Side-chain replacements in a minibinder against a Rhodobacterales protein

This site asks a binder to cover a broad patch of aliphatic and aromatic side chains while accommodating the charged and polar groups around it. The target is a putative transmembrane protein from Rhodobacterales, possibly just one domain of it, and the binder has 68 residues in three helices and a tail. All structures are models, and every effect on binding comes from calculation rather than experiment.

Target sequence: MDLWSWRMRGGANDEIIAKYTEATERAAQGEFDSWADEPIGRLALIILLDQFPRTVWAGTAKAYAQDPKALHLCLEGLENGHFDALENVWFKSVFKLPMEHCECPNHLANLDRVIAIADQIKEDAPDNLKDVYEFAAGQPRKHRAVIAQFGRHSHRNEVLGRISTPAELDYISKGIFPHEVELKI

Starting binder: RRRLTLEDLQDLVDVYEESLRSGSGVSPSEAARRIREILDRSEEFSEEDLIYRIIARLLLFIFLFIPF

A model of the two together, with the target as the first chain:
């Protein structure tokens, strides 16, 4: 099974749940907050607050509960030099994800900013990887379109106990499934 | 067993990124196998090891298409 097929069949999810549920709970409790003192530690903490909860607590409101904290860490890291200190563009691509994900009051402004960041990451990427990071820069644009239209990530409505509007129901029923074509893996 | 270093992590990212490049000699399955082997050989947790292992685990996940 190739890496893409393994991911789509939930292989990465099982491993994260088996090995990282306790760390994800501890991060949510603030036990790793000092990791944010260094750029690479901040990145790991963002992952534990933004990425792993979506797997560990999939299908519940807890999947999104740490998004504001992950966003704060991200925005602080953009201002204090931690983002810029990350040498690898892949690290930067992960670091910025809370700006795409957090349904916070300034979500559209954060999406405009993160689109610019994603475009810069593509420009900074090695030449042979620019197509990879150009495809990646399409993702915050897709998220922005949803937020501009509905003010929220409508796919979360059921899990969050939110009543969808008729327009949102139509969008949800007709949305392209998450396995959109990626760059060849 | 040995500790993961930042250099090890950067090497793992390079393997992952190469597996995404069209015409590469590294398949995604081979990249995933190499990442898992390095993670399995590394020491159990200190806080620094946990930091690097968390980042490396995400390489085995589709980070660009996070479920919303």
């Amino acid at each position: 099974m190739d890496l893409w097929s393994w991911r789509m069949r939930g292989g990465a999810n099982d491993e994260i749940i088996a090995k990282y549920t306790e760390a994800t709970e501890r991060a949510a409790q603030g036990e790793f907050d000092s990791w944010a003192d260094e750029p690479i530690g901040r990145l790991a903490l963002i992952i534990l607050l933004d990425q792993f909860p979506r797997t560990v607590w999939a299908g519940t409101a807890k999947a999104y509960a740490q998004d504001p904290k992950a966003l704060h860490l991200c925005l602080e890291g953009l201002e204090n030099g931690h983002f810029d200190a990350l040498e690898n563009v892949w690290f930067k691509s992960v670091f910025k994800l809370p700006m795409e994900h957090c349904e916070c009051p300034n979500h559209l402004a954060n999406l405009d900013r993160v689109i610019a960041i994603a475009d810069q990451i593509k420009e900074d990427a090695p030449d042979n990887l620019k197509d990879v990071y150009e495809f990646a820069a399409g993702q915050p644009r897709k998220h922005r379109a949803v937020i501009a239209q509905f003010g929220r990530h409508s796919h979360r409505n059921e899990v969050l106990g939110r009543i969808s509007t008729p327009a949102e129901l139509d969008y949800i029923s007709k949305g392209i499934f998450p396995h959109e074509v990626e760059l060849k893996i | 067993r040995r500790r993961l270093t930042l250099e090890d992590l950067q090497d793992l990212v390079d393997v992952y990124e190469e597996s995404l490049r069209s015409g590469s000699g590294v398949s995604p399955s081979e990249a995933a196998r190499r990442i898992r082997e390095i993670l399995d050989r590394s020491e159990e947790f200190s806080e620094e090891d946990l930091i690097y292992r968390i980042i490396a685990r995400l390489l085995l996940f589709i980070f660009l298409f996070i479920p919303f």

Each design is compared with the parent, the best binder up to that point. Replacements are always in the binder.

Design 1. I55W and F65N replace an isoleucine nestled among target I40, L43, A44, I47, W90 and F91, and a tail phenylalanine on target F135. The predicted loss is large. No reliable pose emerges; tryptophan may be too bulky for that pocket, though F65N could contribute.

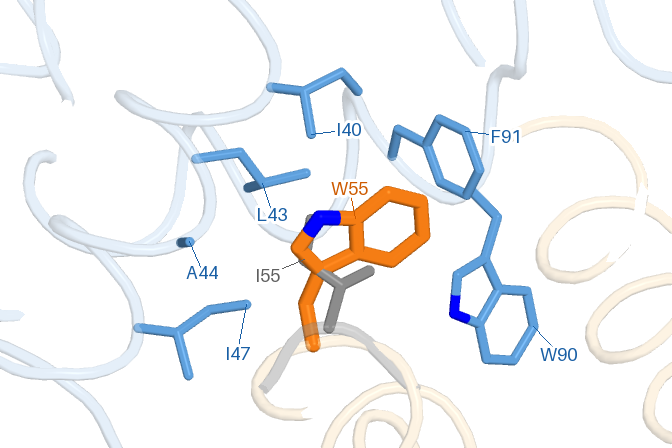
I55W beside target I40, L43, A44, I47, W90 and F91, with the old side chain gray, the new one orange and the target blue. Each close-up shows one of several predicted models, with close polar atoms joined by dashes; only those that persist from model to model count as bonds in the text.

Design 2. V13M alters a helix 1 contact with target N88, W90 and F91, while F65Q replaces the ring on target F135. This ranks lower. M13 keeps only target W90, Q65 grazes target E180, and binder F65's former partner goes uncovered. Weaker packing around the target's aromatic pair plausibly outweighs new tail contacts with target Q51 and L97.

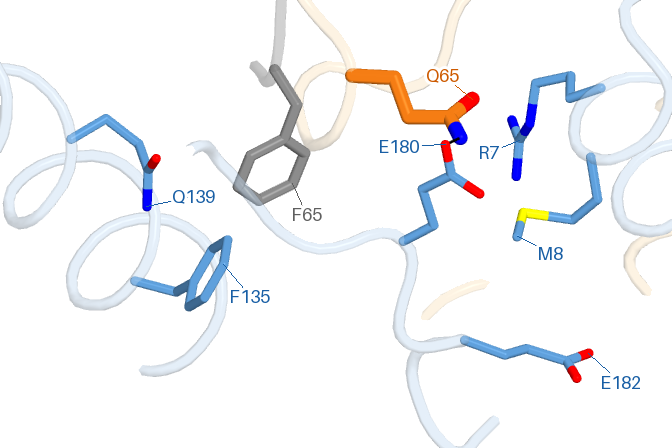
F65Q with target R7, F135, Q139 and E180.

Design 3. L59Y enlarges a leucine on target W90, and I62R charges a position with no steady partner. The pair is predicted to be deleterious. Y59 reaches target W90 and F91 and R62 brushes target R7, but the pose shifts and binder E17 loses its hydrogen bond to target Y133. Helix 1 may be getting displaced.

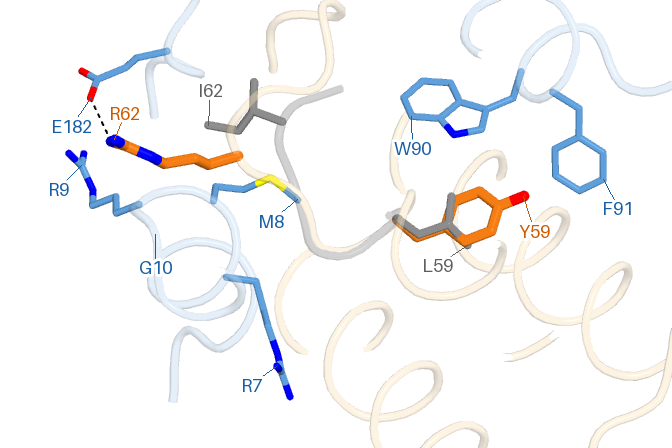
L59Y and I62R with target R7, W90 and F91.

Design 4. L59A and F61L shrink residues resting on target W90 and on target A12 and I16, respectively. A much weaker binder is expected. A59 still meets target W90, L61 touches its neighbors only lightly, and binder Q10 and I55 lose contact with target F91 and I47. Thinner packing is a possible cause, but the blame cannot be divided.

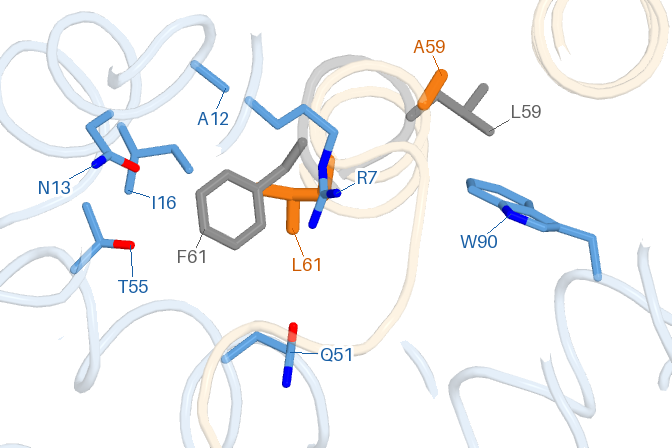
L59A and F61L with target A12, I16 and W90.

Design 5. L58F replaces a leucine against target I47, Q51, W90 and V94, and P67F a proline that skims target R54. The design ranks higher and becomes the parent. In a shifted pose, F58 keeps all four partners and adds target F52, while F67 finds no steady one. Better filling by the ring at 58 is a reasonable, though unisolated, explanation.

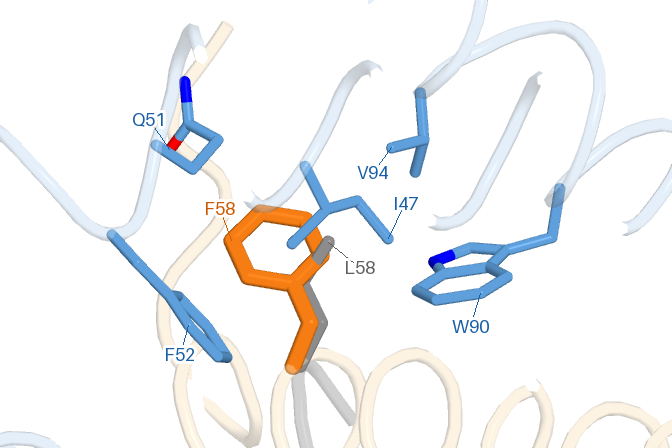
L58F among target I47, Q51, F52, W90 and V94.

Design 6. Y16R and L64N swap out residues lying on target W90 and W4, respectively. There is a predicted gain, and both carry forward. R16 hardly reaches target W90, N64 has no lasting contact, and binder E47 gains a hydrogen bond to target W35. That bond may help, but the local contacts do not explain the result.

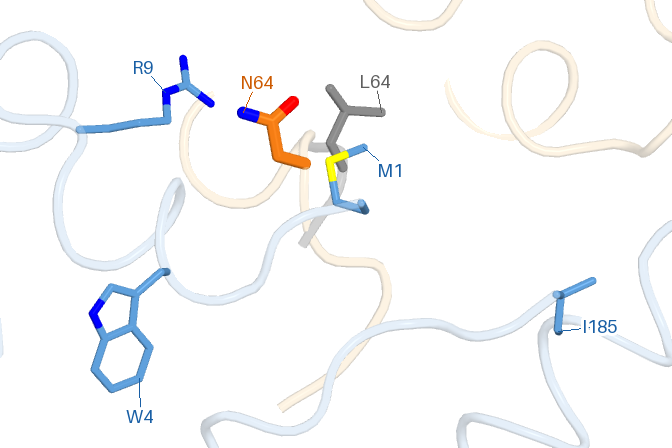
L64N with target M1, W4, R9 and I185.

Design 7. F61D and I62S put polar groups in place of the ring on target A12 and I16 and an isoleucine that now meets target W90. The pair is predicted to be neutral, so the parent stays. D61 retains both partners, while S62 only brushes target W90. Apparently neither position requires a large hydrophobe.

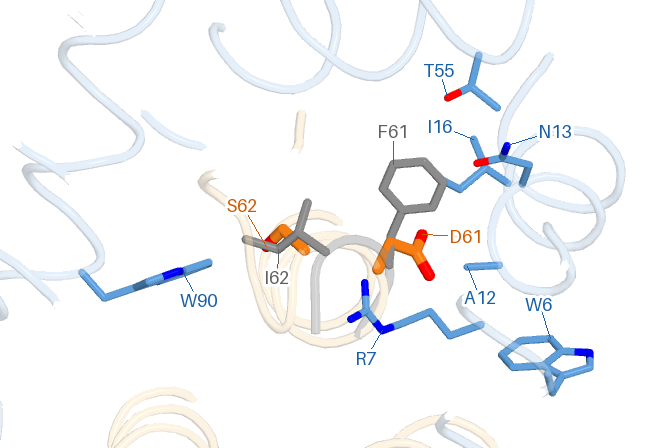
F61D and I62S with target A12, I16 and W90.

Design 8. L6P replaces a helix 1 leucine on target I40 and F91, and F67N a ring in slight contact with target S93 and A136. This ranks far lower. N67 makes backbone hydrogen bonds with target Q51 and R54, but P6 has no steady partner, the pose moves, and binder V13 and E17 lose packing. Proline, lacking a backbone NH, may unsettle the helix.

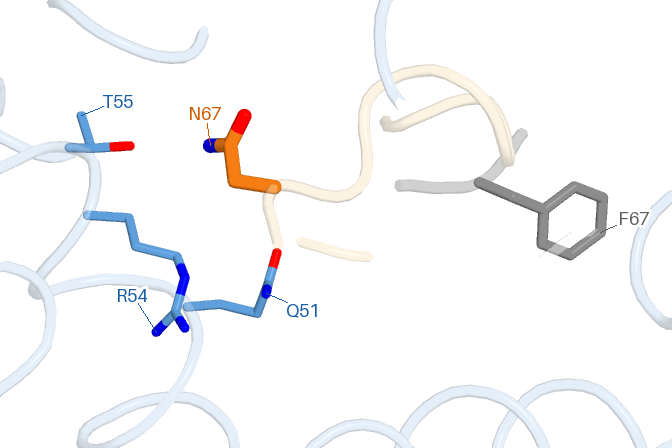
F67N with target Q51, R54 and T55, the old binder overlaid on the new pose.

Design 9. I55Y and F61W enlarge the residues facing target I40, L43, A44 and W90, and target A12 and I16, respectively. The prediction is strongly deleterious. The complex has no dependable pose. As in design 1, a large aromatic at 55 may overfill its pocket, although neither design tests that alone.

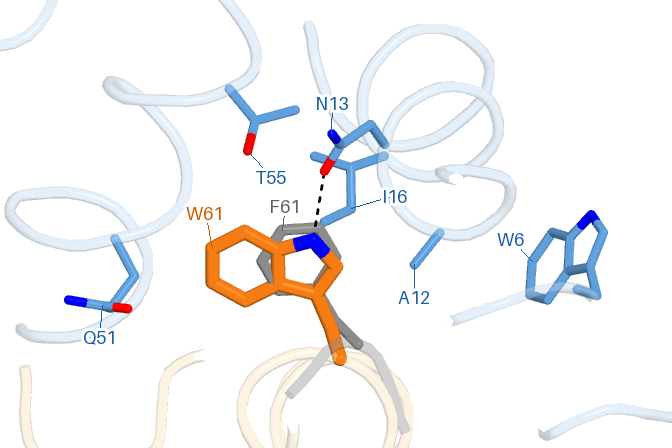
F61W with target W6, A12, I16 and Q51.

Design 10. L9W replaces a leucine at the edge of target F91, and F65K a ring now on target L3. The result is a large predicted loss. Without a trustworthy pose, crowding by tryptophan and an ill-placed lysine charge both remain guesses.

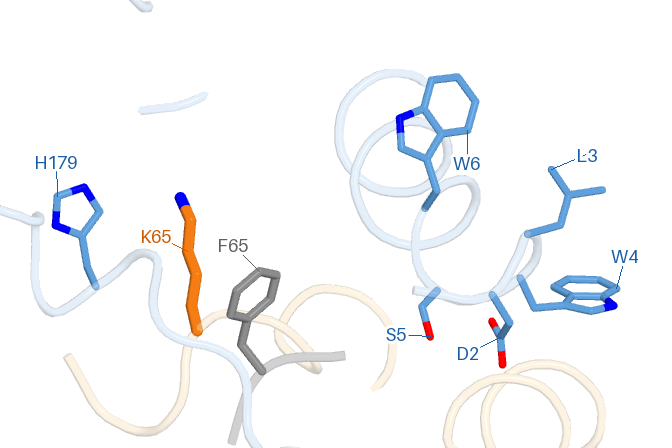
F65K with target D2, L3, W4 and W6.

Design 11. I62S and F65S put serines where the parent touches target W90 and L3. This is expected to be a stronger binder and becomes the parent. S62 grazes target W90, S65 has no steady partner, and binder R57 regains packing on target F52. Design 7 shares I62S and that regained contact without improving, so F65S may help here, or F61D may have masked a benefit there.

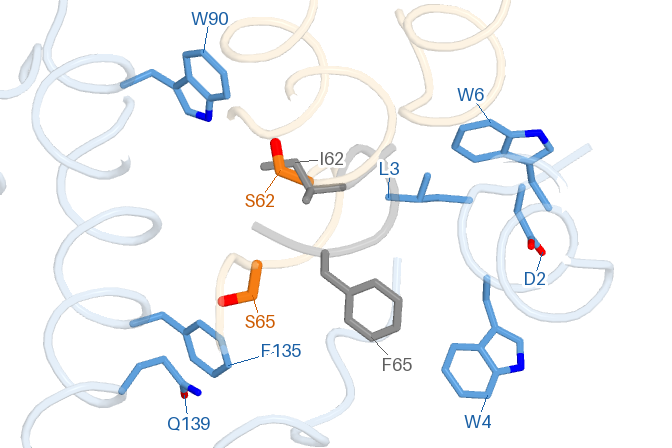
I62S and F65S with target L3, W90 and F135.

Design 12. L60K changes a leucine with no regular contact, and F67Y a ring now against target H179 and E180. The design ranks much lower. K60 forms a salt bridge with target E15, Y67 relocates to target R7 and R54, and binder F68 loses its backbone hydrogen bond to target H101. Rerouting the tail may cost more than the new contacts return.

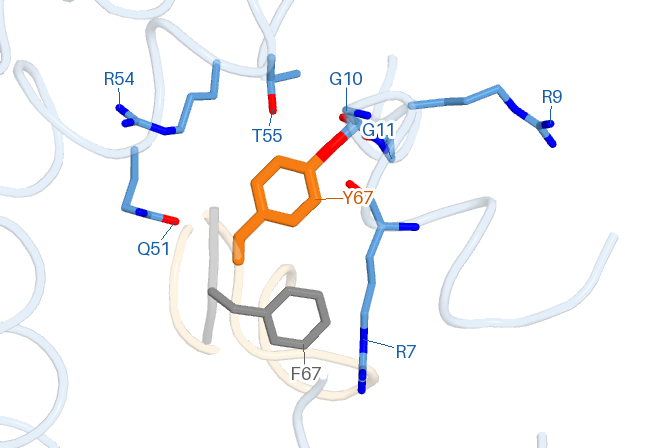
F67Y with target R7, G11, Q51 and R54.

Design 13. S29E replaces a serine just reaching target L3, and F61Q the ring on target A12 and I16. No real change is predicted, and the parent is kept. Q61 preserves that packing and hydrogen bonds to target N13 and T55, while E29 sits near the like-charged target D2. These effects may cancel, or both may be small.

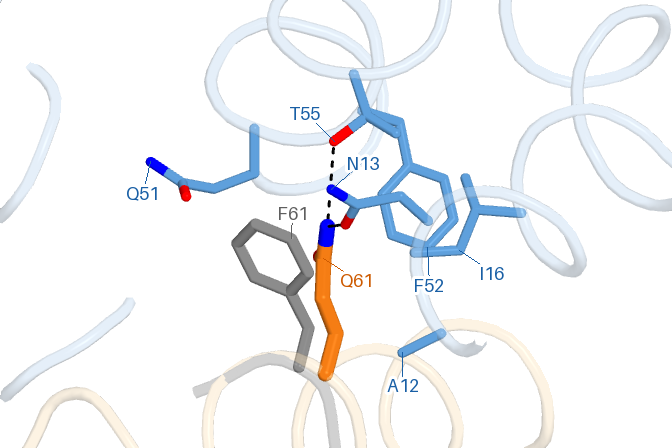
F61Q with target A12, N13, I16 and T55.

Design 14. R16M changes an arginine on the fringe of target W90, and P28E a proline resting on target I185. The pair is predicted to be very deleterious. M16 packs against target W90, while E28 trades the hydrophobic contact for a hydrogen bond to target S5. Losing proline's packing and rigidity at helix 2 could be responsible, but the contacts hardly explain so large a drop.

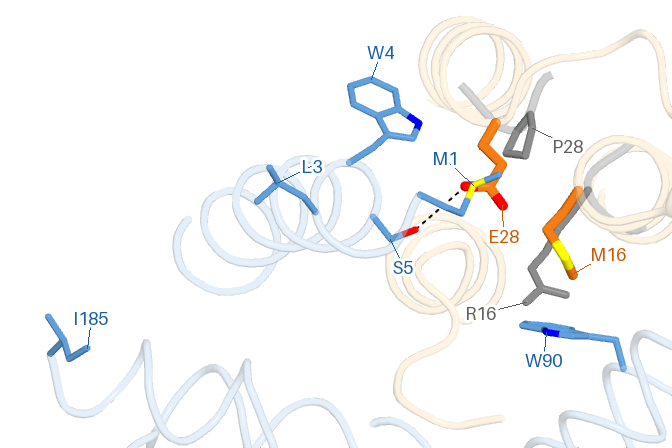
R16M and P28E with target S5, W90 and I185.

Design 15. E17Q neutralizes a glutamate that lies on target L129 and Y133 and hydrogen bonds to the latter; R33A trims an arginine with no steady partner. A weaker binder is expected. Q17 keeps those contacts and adds a hydrogen bond to target N88, which binder V13 no longer packs against, while A33 stays unengaged. Glutamate may be the better acceptor for tyrosine, but R33A could also matter.

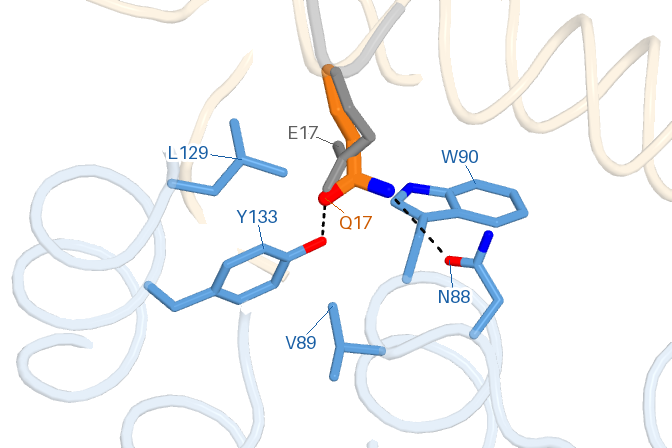
E17Q with target N88, L129 and Y133.

Design 11 is the best overall, carrying Y16R, L58F, I62S, L64N, F65S and P67F. It ranks far above the start, with a confidently modelled interface.

Final binder: RRRLTLEDLQDLVDVREESLRSGSGVSPSEAARRIREILDRSEEFSEEDLIYRIIARFLLFSFNSIFF

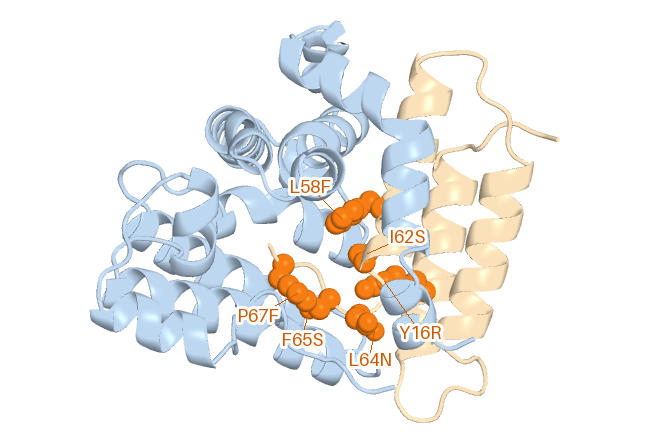
The final complex, with the target pale blue, the binder pale orange and side chains differing from the start as orange spheres.

The predictions favor a hydrophobic helix 3 face, with binder L50, I51, I54 and I55 covering target Y20, W35, I40, A44 and I47, and binder F58 and L59 against target W90. Position 55 seems to suit a branched aliphatic and 58 a phenylalanine. On helix 1, they favor modest aliphatics at 6, 9 and 13 beside target I40, W90 and F91, and glutamate at 17 for target Y133. Binder P28 on target I185 and R57 paired with target E15 complete the arrangement.

Binder positions 16, 61, 62, 64 and 65 can accept polar residues, depending on the residue and its companions. The predictions argue against large aromatics at 9 or 55, proline at 6, glutamate at 28, and adding polar contacts at the expense of existing packing. Since replacements all came in pairs, each individual preference remains an inference.